A two-helix minibinder against MraZ

The target was the transcriptional regulator MraZ from Deinococci: MPFGEYQYSLDDKGRVVIPQPFRSFIEDGVVITRGLEGCLYMYPLLAWSNIERQLQNVPLIDREAQELVRFLYSGAHKTQMDNASRVTIPPPLRKFAGLEDTNEAVVVGAPTRLELWSEQRWWAAITKFVENPTTPEALRGLIG

The starting binder had 63 residues: QTAEEIYAEMRSAFFAALRQIFKEFGKGSEEREKALDKLKPEYKKLNKIQRELLEAEEEEEAQ

Predicted structure:
Amino acid sequence: MPFGEYQYSLDDKGRVVIPQPFRSFIEDGVVITRGLEGCLYMYPLLAWSNIERQLQNVPLIDREAQELVRFLYSGAHKTQMDNASRVTIPPPLRKFAGLEDTNEAVVVGAPTRLELWSEQRWWAAITKFVENPTTPEALRGLIG
Amino acid sequence: QTAEEIYAEMRSAFFAALRQIFKEFGKGSEEREKALDKLKPEYKKLNKIQRELLEAEEEEEAQ
């Protein structure tokens, strides 16, 4: 399971170095798509296949779930690390993530994916959570 | 004391300072905004140190 955060810059071709601790996680390829919080989600191919399998079971009448499926699939881009352990972020996804006006990014580990944030958006997300921390009911007692 | 342990202590102190800002200064206050602006460079410094630790580890593994 990938965890931690690492700040890297995108180069002039939109490539970001994948931190060494995260390279084995996506060594067989990666699907990059839009995240729900203005970041990018980066799934290893196996994790993406599992998501696809689960999404096939979403009822057509579940409009919110169908909107989420559309959001993720329409932005998805399949790629892999190059021989320098960099991943190229396509221009539409860079625009979505706020990585056109700045090249400063944070690569973040999460249970089933990596996340790519602009440094500014990551700072805002961290400060927002620290200001108003909440513990979801499902996690009460596990975290405190 | 290892470099990783020193980094962990600095990171813990950083988040303690961040929590204190929100506890001490009211939402939307000018004082809060100024305190956050002063703390953001320290966060960037922490991220640079972490990257340097990671790069040092990669160099050891390459040998």

The site on MraZ combined a helix running from Glu119 to Glu131, a strand bearing Glu5 to Tyr8, and a patch from Pro19 to Arg23. The binder's first helix laid hydrophobic side chains against the target's Trp123, Ile126, Thr127 and Val130, while its second helix reached across all three regions.

Every structure and every effect on binding described here was computed by a predictive model, and none was measured. Each round mutated the template, meaning the best binder so far, and was compared with it.

Round 1. The first mutation was phenylalanine 14 to serine, removing a ring that rested on the target's Trp123. The variant came out behind in the prediction. It could not be placed reliably on MraZ, and a small polar side chain probably left a gap in the local hydrophobic packing.

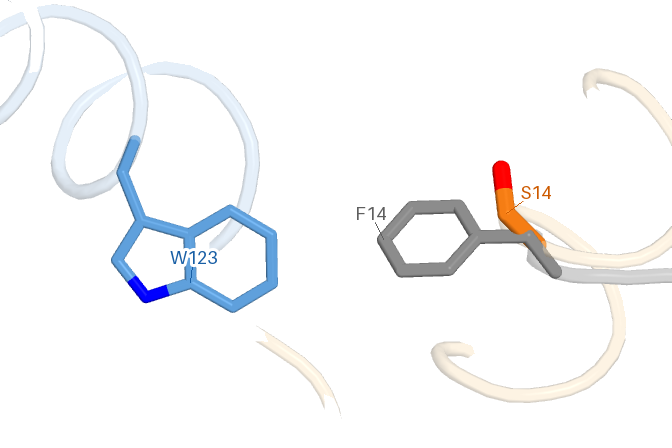
Phenylalanine 14 to serine beside Trp123, with the old side chain gray, the new one orange and the target's residues blue. Only one of the repeated predictions is pictured each time, with dashes for its possible hydrogen bonds; only those that persist from model to model count as bonds in the text.

Round 2. Isoleucine 21 to valine was paired with phenylalanine 22 to valine. Ile21 had no lasting target contact, whereas Phe22 lay against the target's Thr127, Val130 and Glu131. The pair fell behind the template, with no dependable binding geometry. Valine may have been too short to cover that surface, although either mutation could have been responsible.

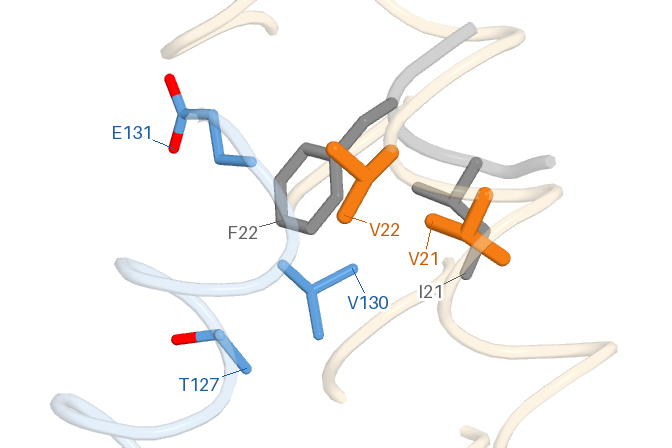
Phenylalanine 22 to valine and isoleucine 21 to valine, with target Thr127, Val130 and Glu131.

Round 3. Phenylalanine 22 to leucine replaced the same ring, and lysine 27 to asparagine altered a loop residue that grazed the target's Glu131. The prediction put this design behind. Its placement was uncertain, hinting that hydrophobicity alone did not substitute for the flat ring, though the lost positive charge may also have mattered.

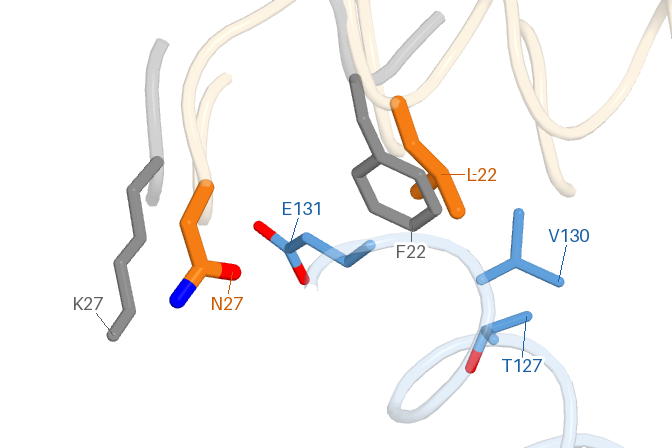
Phenylalanine 22 to leucine and lysine 27 to asparagine, with target Thr127, Val130 and Glu131.

Round 4. Phenylalanine 22 to leucine was next combined with leucine 54 to phenylalanine. Leu54 had nestled among the target's Tyr6, Pro19 and Pro21. The combination came out behind and had no well-defined complex. Because Leu22 had also appeared in the previous losing design, little could be concluded about Phe54.

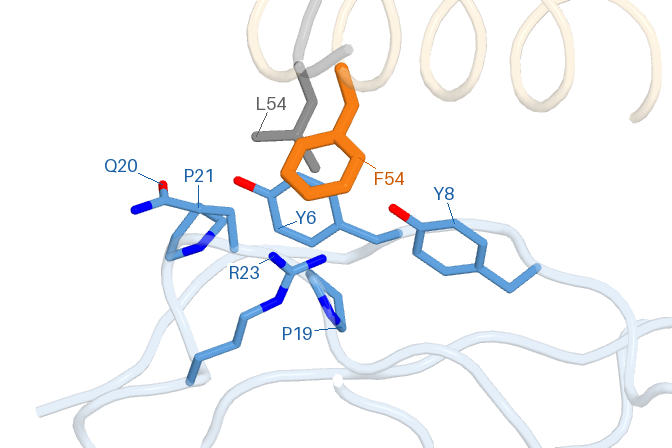
Leucine 54 to phenylalanine, with target residues including Tyr6, Pro19 and Pro21.

Round 5. The mutations were lysine 40 to valine and leucine 54 to glutamate. Lys40 had formed a salt bridge with the target's Glu119 and leaned on Trp123, while Leu54 occupied the tyrosine and proline patch. This variant finished behind. No trustworthy arrangement emerged; plausible costs were the missing ion pair and a carboxylate facing a nonpolar surface.

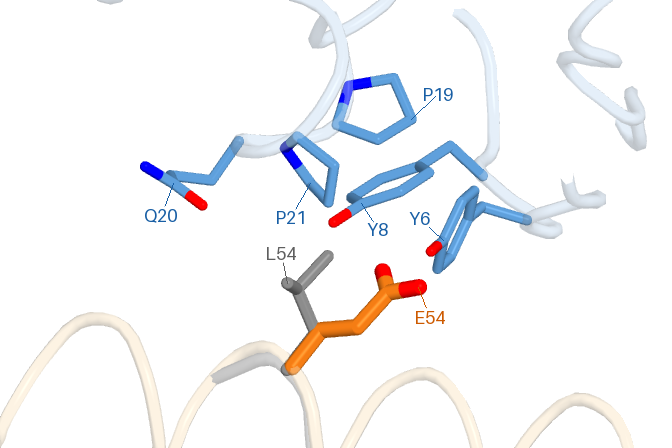
Leucine 54 to glutamate, overlaid on the earlier design's pose, near target Tyr6, Pro19 and Pro21.

Round 6. Phenylalanine 22 to tryptophan enlarged the ring beside the target's Val130, and leucine 36 to lysine changed a residue that brushed its Trp123. The result came out far behind in the prediction. The binder's position was unresolved, so crowding by the indole and an unwelcome charge near Trp123 both remained conjectures.

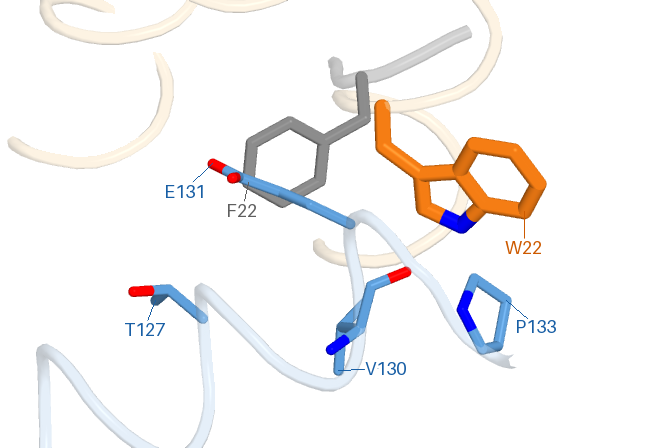
Phenylalanine 22 to tryptophan, with target Thr127, Val130, Glu131 and Pro133.

Round 7. Tyrosine 7 to tryptophan and serine 12 to lysine changed two first-helix residues that had no consistent target contact. The design came out ahead and became the template. Neither new side chain engaged MraZ steadily, so the contacts did not explain the gain; a more stable binder helix was one possibility.

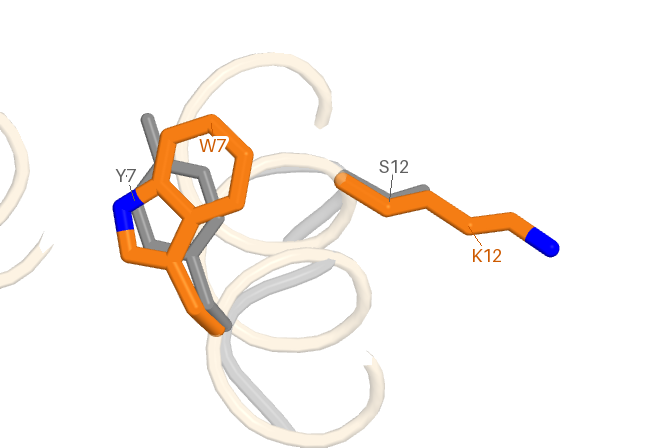
Tyrosine 7 to tryptophan and serine 12 to lysine, with no target residue near enough to draw.

Round 8. Leucine 18 to tyrosine accompanied arginine 19 to methionine. Leu18 had covered the target's Thr127 and Val130, and Arg19 just reached Val130. In the prediction, the pair fell behind. Tyr18 hydrogen-bonded to Thr127 and met Trp123, and Met19 settled on Val130. New polar contacts appeared elsewhere, but the binder's Phe15, Lys40 and Tyr43 lost interactions with Val130, Glu119 and Glu5, respectively. The gains apparently did not repay that disturbance.

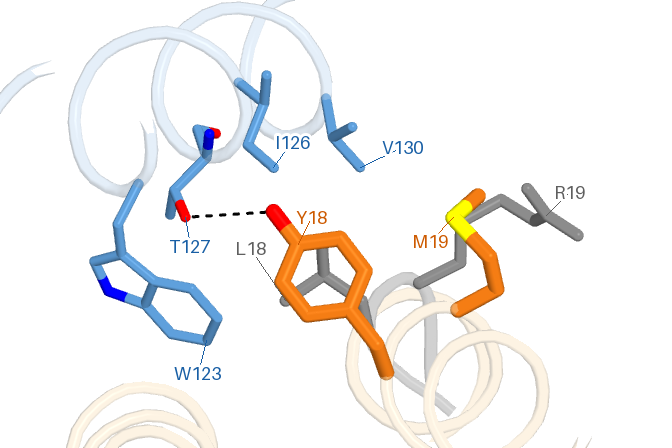
Leucine 18 to tyrosine and arginine 19 to methionine, with target Trp123, Ile126, Thr127 and Val130.

Round 9. Lysine 27 to tyrosine was made alone, at the loop position skirting the target's Glu131. It came out behind. Tyrosine touched Glu131 just as lightly, so the contacts offered no explanation, though lysine may have supplied a longer-range attraction to the acid.

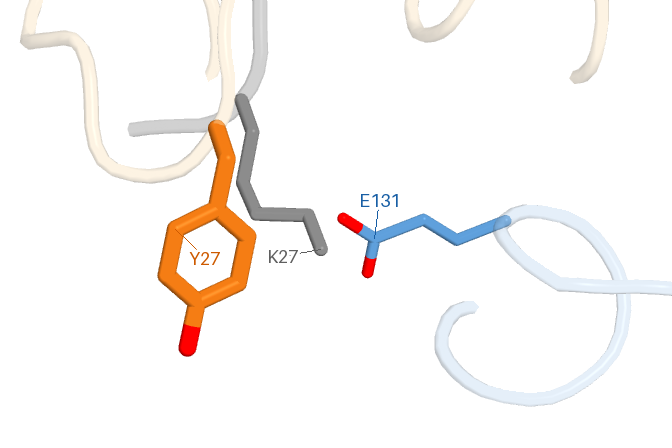
Lysine 27 to tyrosine, with target Glu131.

Round 10. Glutamine 50 to tyrosine replaced a side chain lying against the target's Tyr6. The prediction placed the mutant behind and left its orientation in doubt. A rigid ring probably fitted less easily beside the strand than a slender, flexible amide.

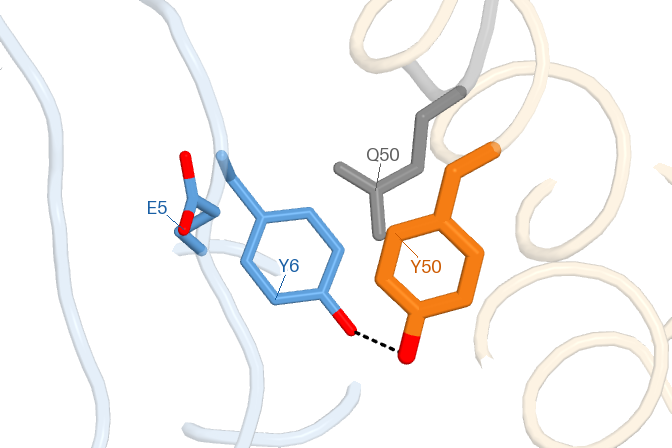
Glutamine 50 to tyrosine, with target Glu5 and Tyr6.

Round 11. Arginine 19 to lysine came with arginine 32 to methionine. Arg19 had grazed the target's Val130, and Arg32 had formed a salt bridge with its Glu131. This design also ended behind. Lys19 kept the light touch, but Met32 made no stable contact. The lost bridge was the likelier cause, even though the binder's Lys27 now pressed against Glu131.

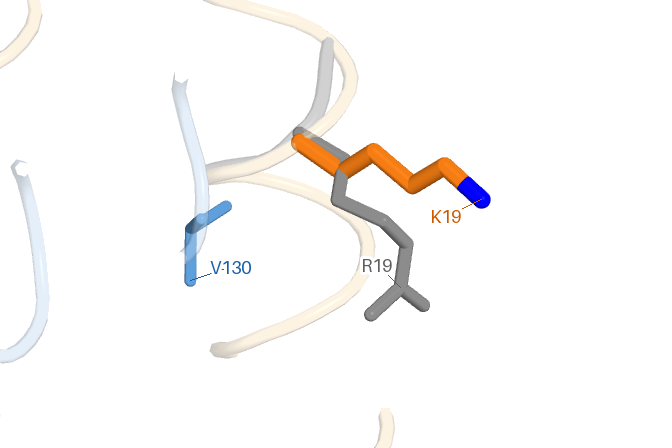
Arginine 19 to lysine, with target Val130.

Round 12. Lysine 40 to histidine changed the residue that paired with the target's Glu119 and rested on Trp123. It came out far ahead in the prediction and was carried forward. His40 hydrogen-bonded to Glu119 and packed against both target residues, while the binder's Lys44 took up a salt bridge with Glu119. The compact, polar ring seemed well suited to a spot where an acid adjoined an aromatic side chain.

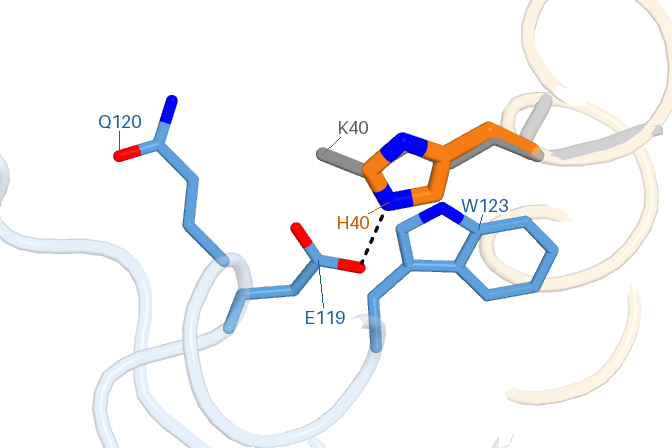
Lysine 40 to histidine, with target Glu119, Gln120 and Trp123.

Round 13. Phenylalanine 14 to tyrosine and arginine 19 to histidine altered residues then lying against the target's Trp123 and Val130, respectively. Together they came out behind. Tyr14 hydrogen-bonded to Trp123, and His19 scarcely reached Val130. The binder's Lys27 and Leu36 gained packing, but Leu18 left Thr127 and Lys44 lost its bridge to Glu119, which suggested an unfavorable exchange overall.

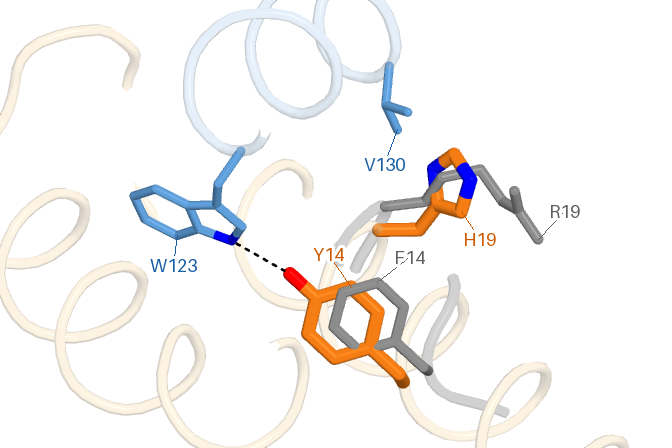
Phenylalanine 14 to tyrosine and arginine 19 to histidine, with target Trp123 and Val130.

Round 14. Phenylalanine 22 to tryptophan was joined by arginine 32 to glutamine. Both old residues had met the target's Glu131, one by packing and the other by charge. The variant landed behind the template. Trp22 retained the old ring's partners, but Gln32 only brushed Glu131. The binder's Phe15 and Leu18 lost some packing as Lys27 and Leu39 gained some. The broken bridge, the larger ring or both may have been at fault.

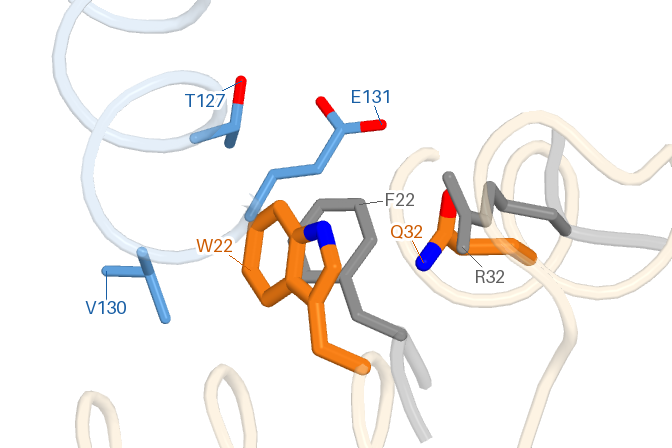
Phenylalanine 22 to tryptophan and arginine 32 to glutamine, with target Thr127, Val130 and Glu131.

Round 15. Phenylalanine 14 to leucine was paired with lysine 44 to valine. Phe14 had touched the target's Trp123, and Lys44 had formed salt bridges with its Glu104 and Glu119. The prediction put this pair ahead, and both mutations entered the template. Leu14 had no persistent target contact, Val44 sat against Glu119, and the binder's Leu39 now reached Trp123. Closer nonpolar packing may have outweighed the exposed ion pairs, but neither mutation could be credited alone.

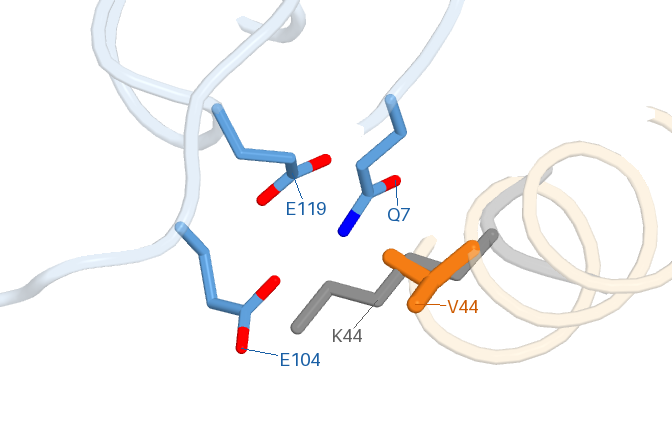
Lysine 44 to valine, with target Gln7, Glu104 and Glu119.

Round 16. Glutamate 58 to leucine replaced a residue that lay along the target's Gln20 and formed a salt bridge with Arg23. The mutant fell far behind, and no reliable complex was predicted. Leucine could not answer the arginine's charge, suggesting that the bridge had anchored this end of the binder.

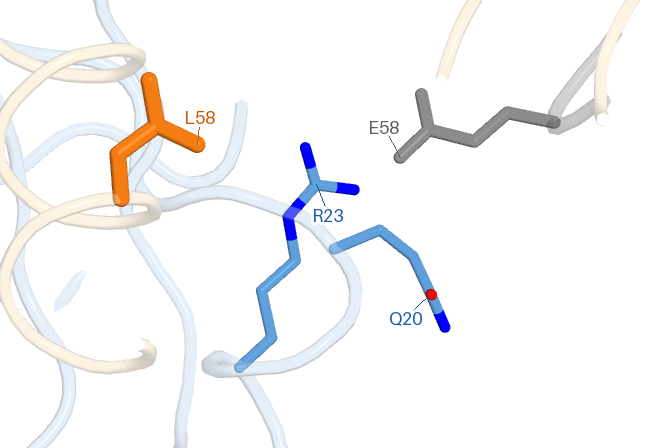
Glutamate 58 to leucine, overlaid on the earlier design's pose, with target Gln20 and Arg23.

Round 17. Glycine 26 to proline, in the loop, and lysine 48 to arginine, in the second helix, changed residues without regular target partners. The design came out about level, and the template was retained. Neither replacement engaged MraZ steadily, which probably explained the indifference.

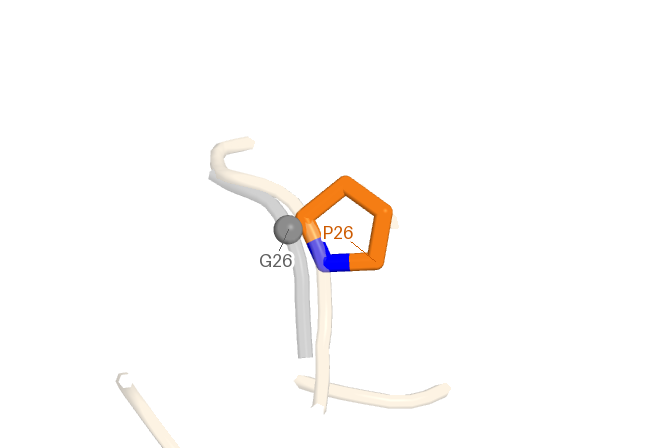
Glycine 26 to proline, with no target residue near enough to draw.

Round 18. Glutamate 30 to proline was combined with the reversal of valine 44 to lysine. Glu30 had no sustained target contact, and Val44 had rested on the target's Glu119. This variant came out far behind. Lys44 still met Glu119, but the binder shifted and its Glu58 lost the bridge to Arg23. Since earlier templates had tolerated Lys44, distortion of the second helix by proline was the likelier cause.

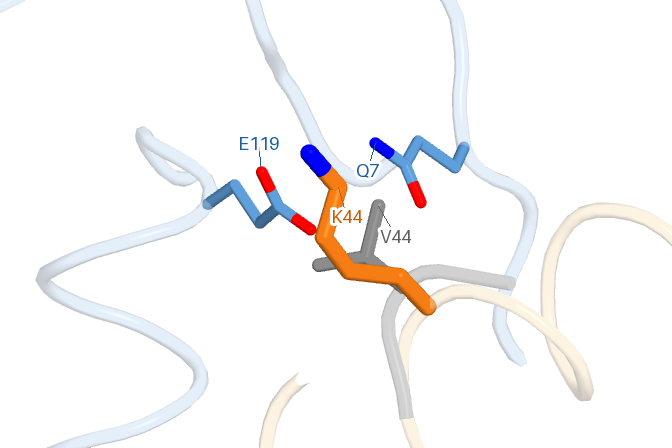
Valine 44 to lysine, with target Gln7 and Glu119.

The best design was the template from round 15, which carried Trp7, Lys12, Leu14, His40 and Val44 and came out far ahead of the start, with a confidently predicted interface.

Its sequence was: QTAEEIWAEMRKALFAALRQIFKEFGKGSEEREKALDKLHPEYVKLNKIQRELLEAEEEEEAQ

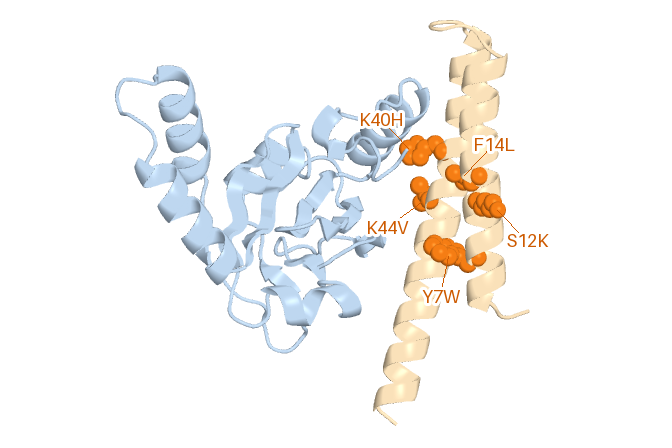
The final complex, with the target pale blue, the binder pale orange and side chains differing from the start as orange spheres.

The predictions favored a binder that covered the target's Trp122, Trp123, Ile126, Thr127 and Val130 with hydrophobic and aromatic side chains: Phe15, Leu18, Phe22, Leu39 and Tyr43. Every replacement of Phe22 fell behind, though always alongside another mutation. Histidine at 40, meeting the target's Glu119 and Trp123, was the clearest single gain, and position 14 appeared to prefer a nonpolar side chain without needing a ring. Along the target's strand and proline patch, the best design kept Asn47, Gln50, Arg51 and Leu54.

Around that packing, the predictions favored complementary charges, with the binder's Arg11, Arg32 and Glu58 facing the target's Glu5, Glu131 and Arg23; the evidence was strongest for Glu58. They disfavored leucine at 58 and tyrosine at 27 or 50. Less certainly, because the mutations came in pairs, they also disfavored a neutral residue at 32, extra bulk at 18 or 22, charge at 36 or 54, and proline within the second helix.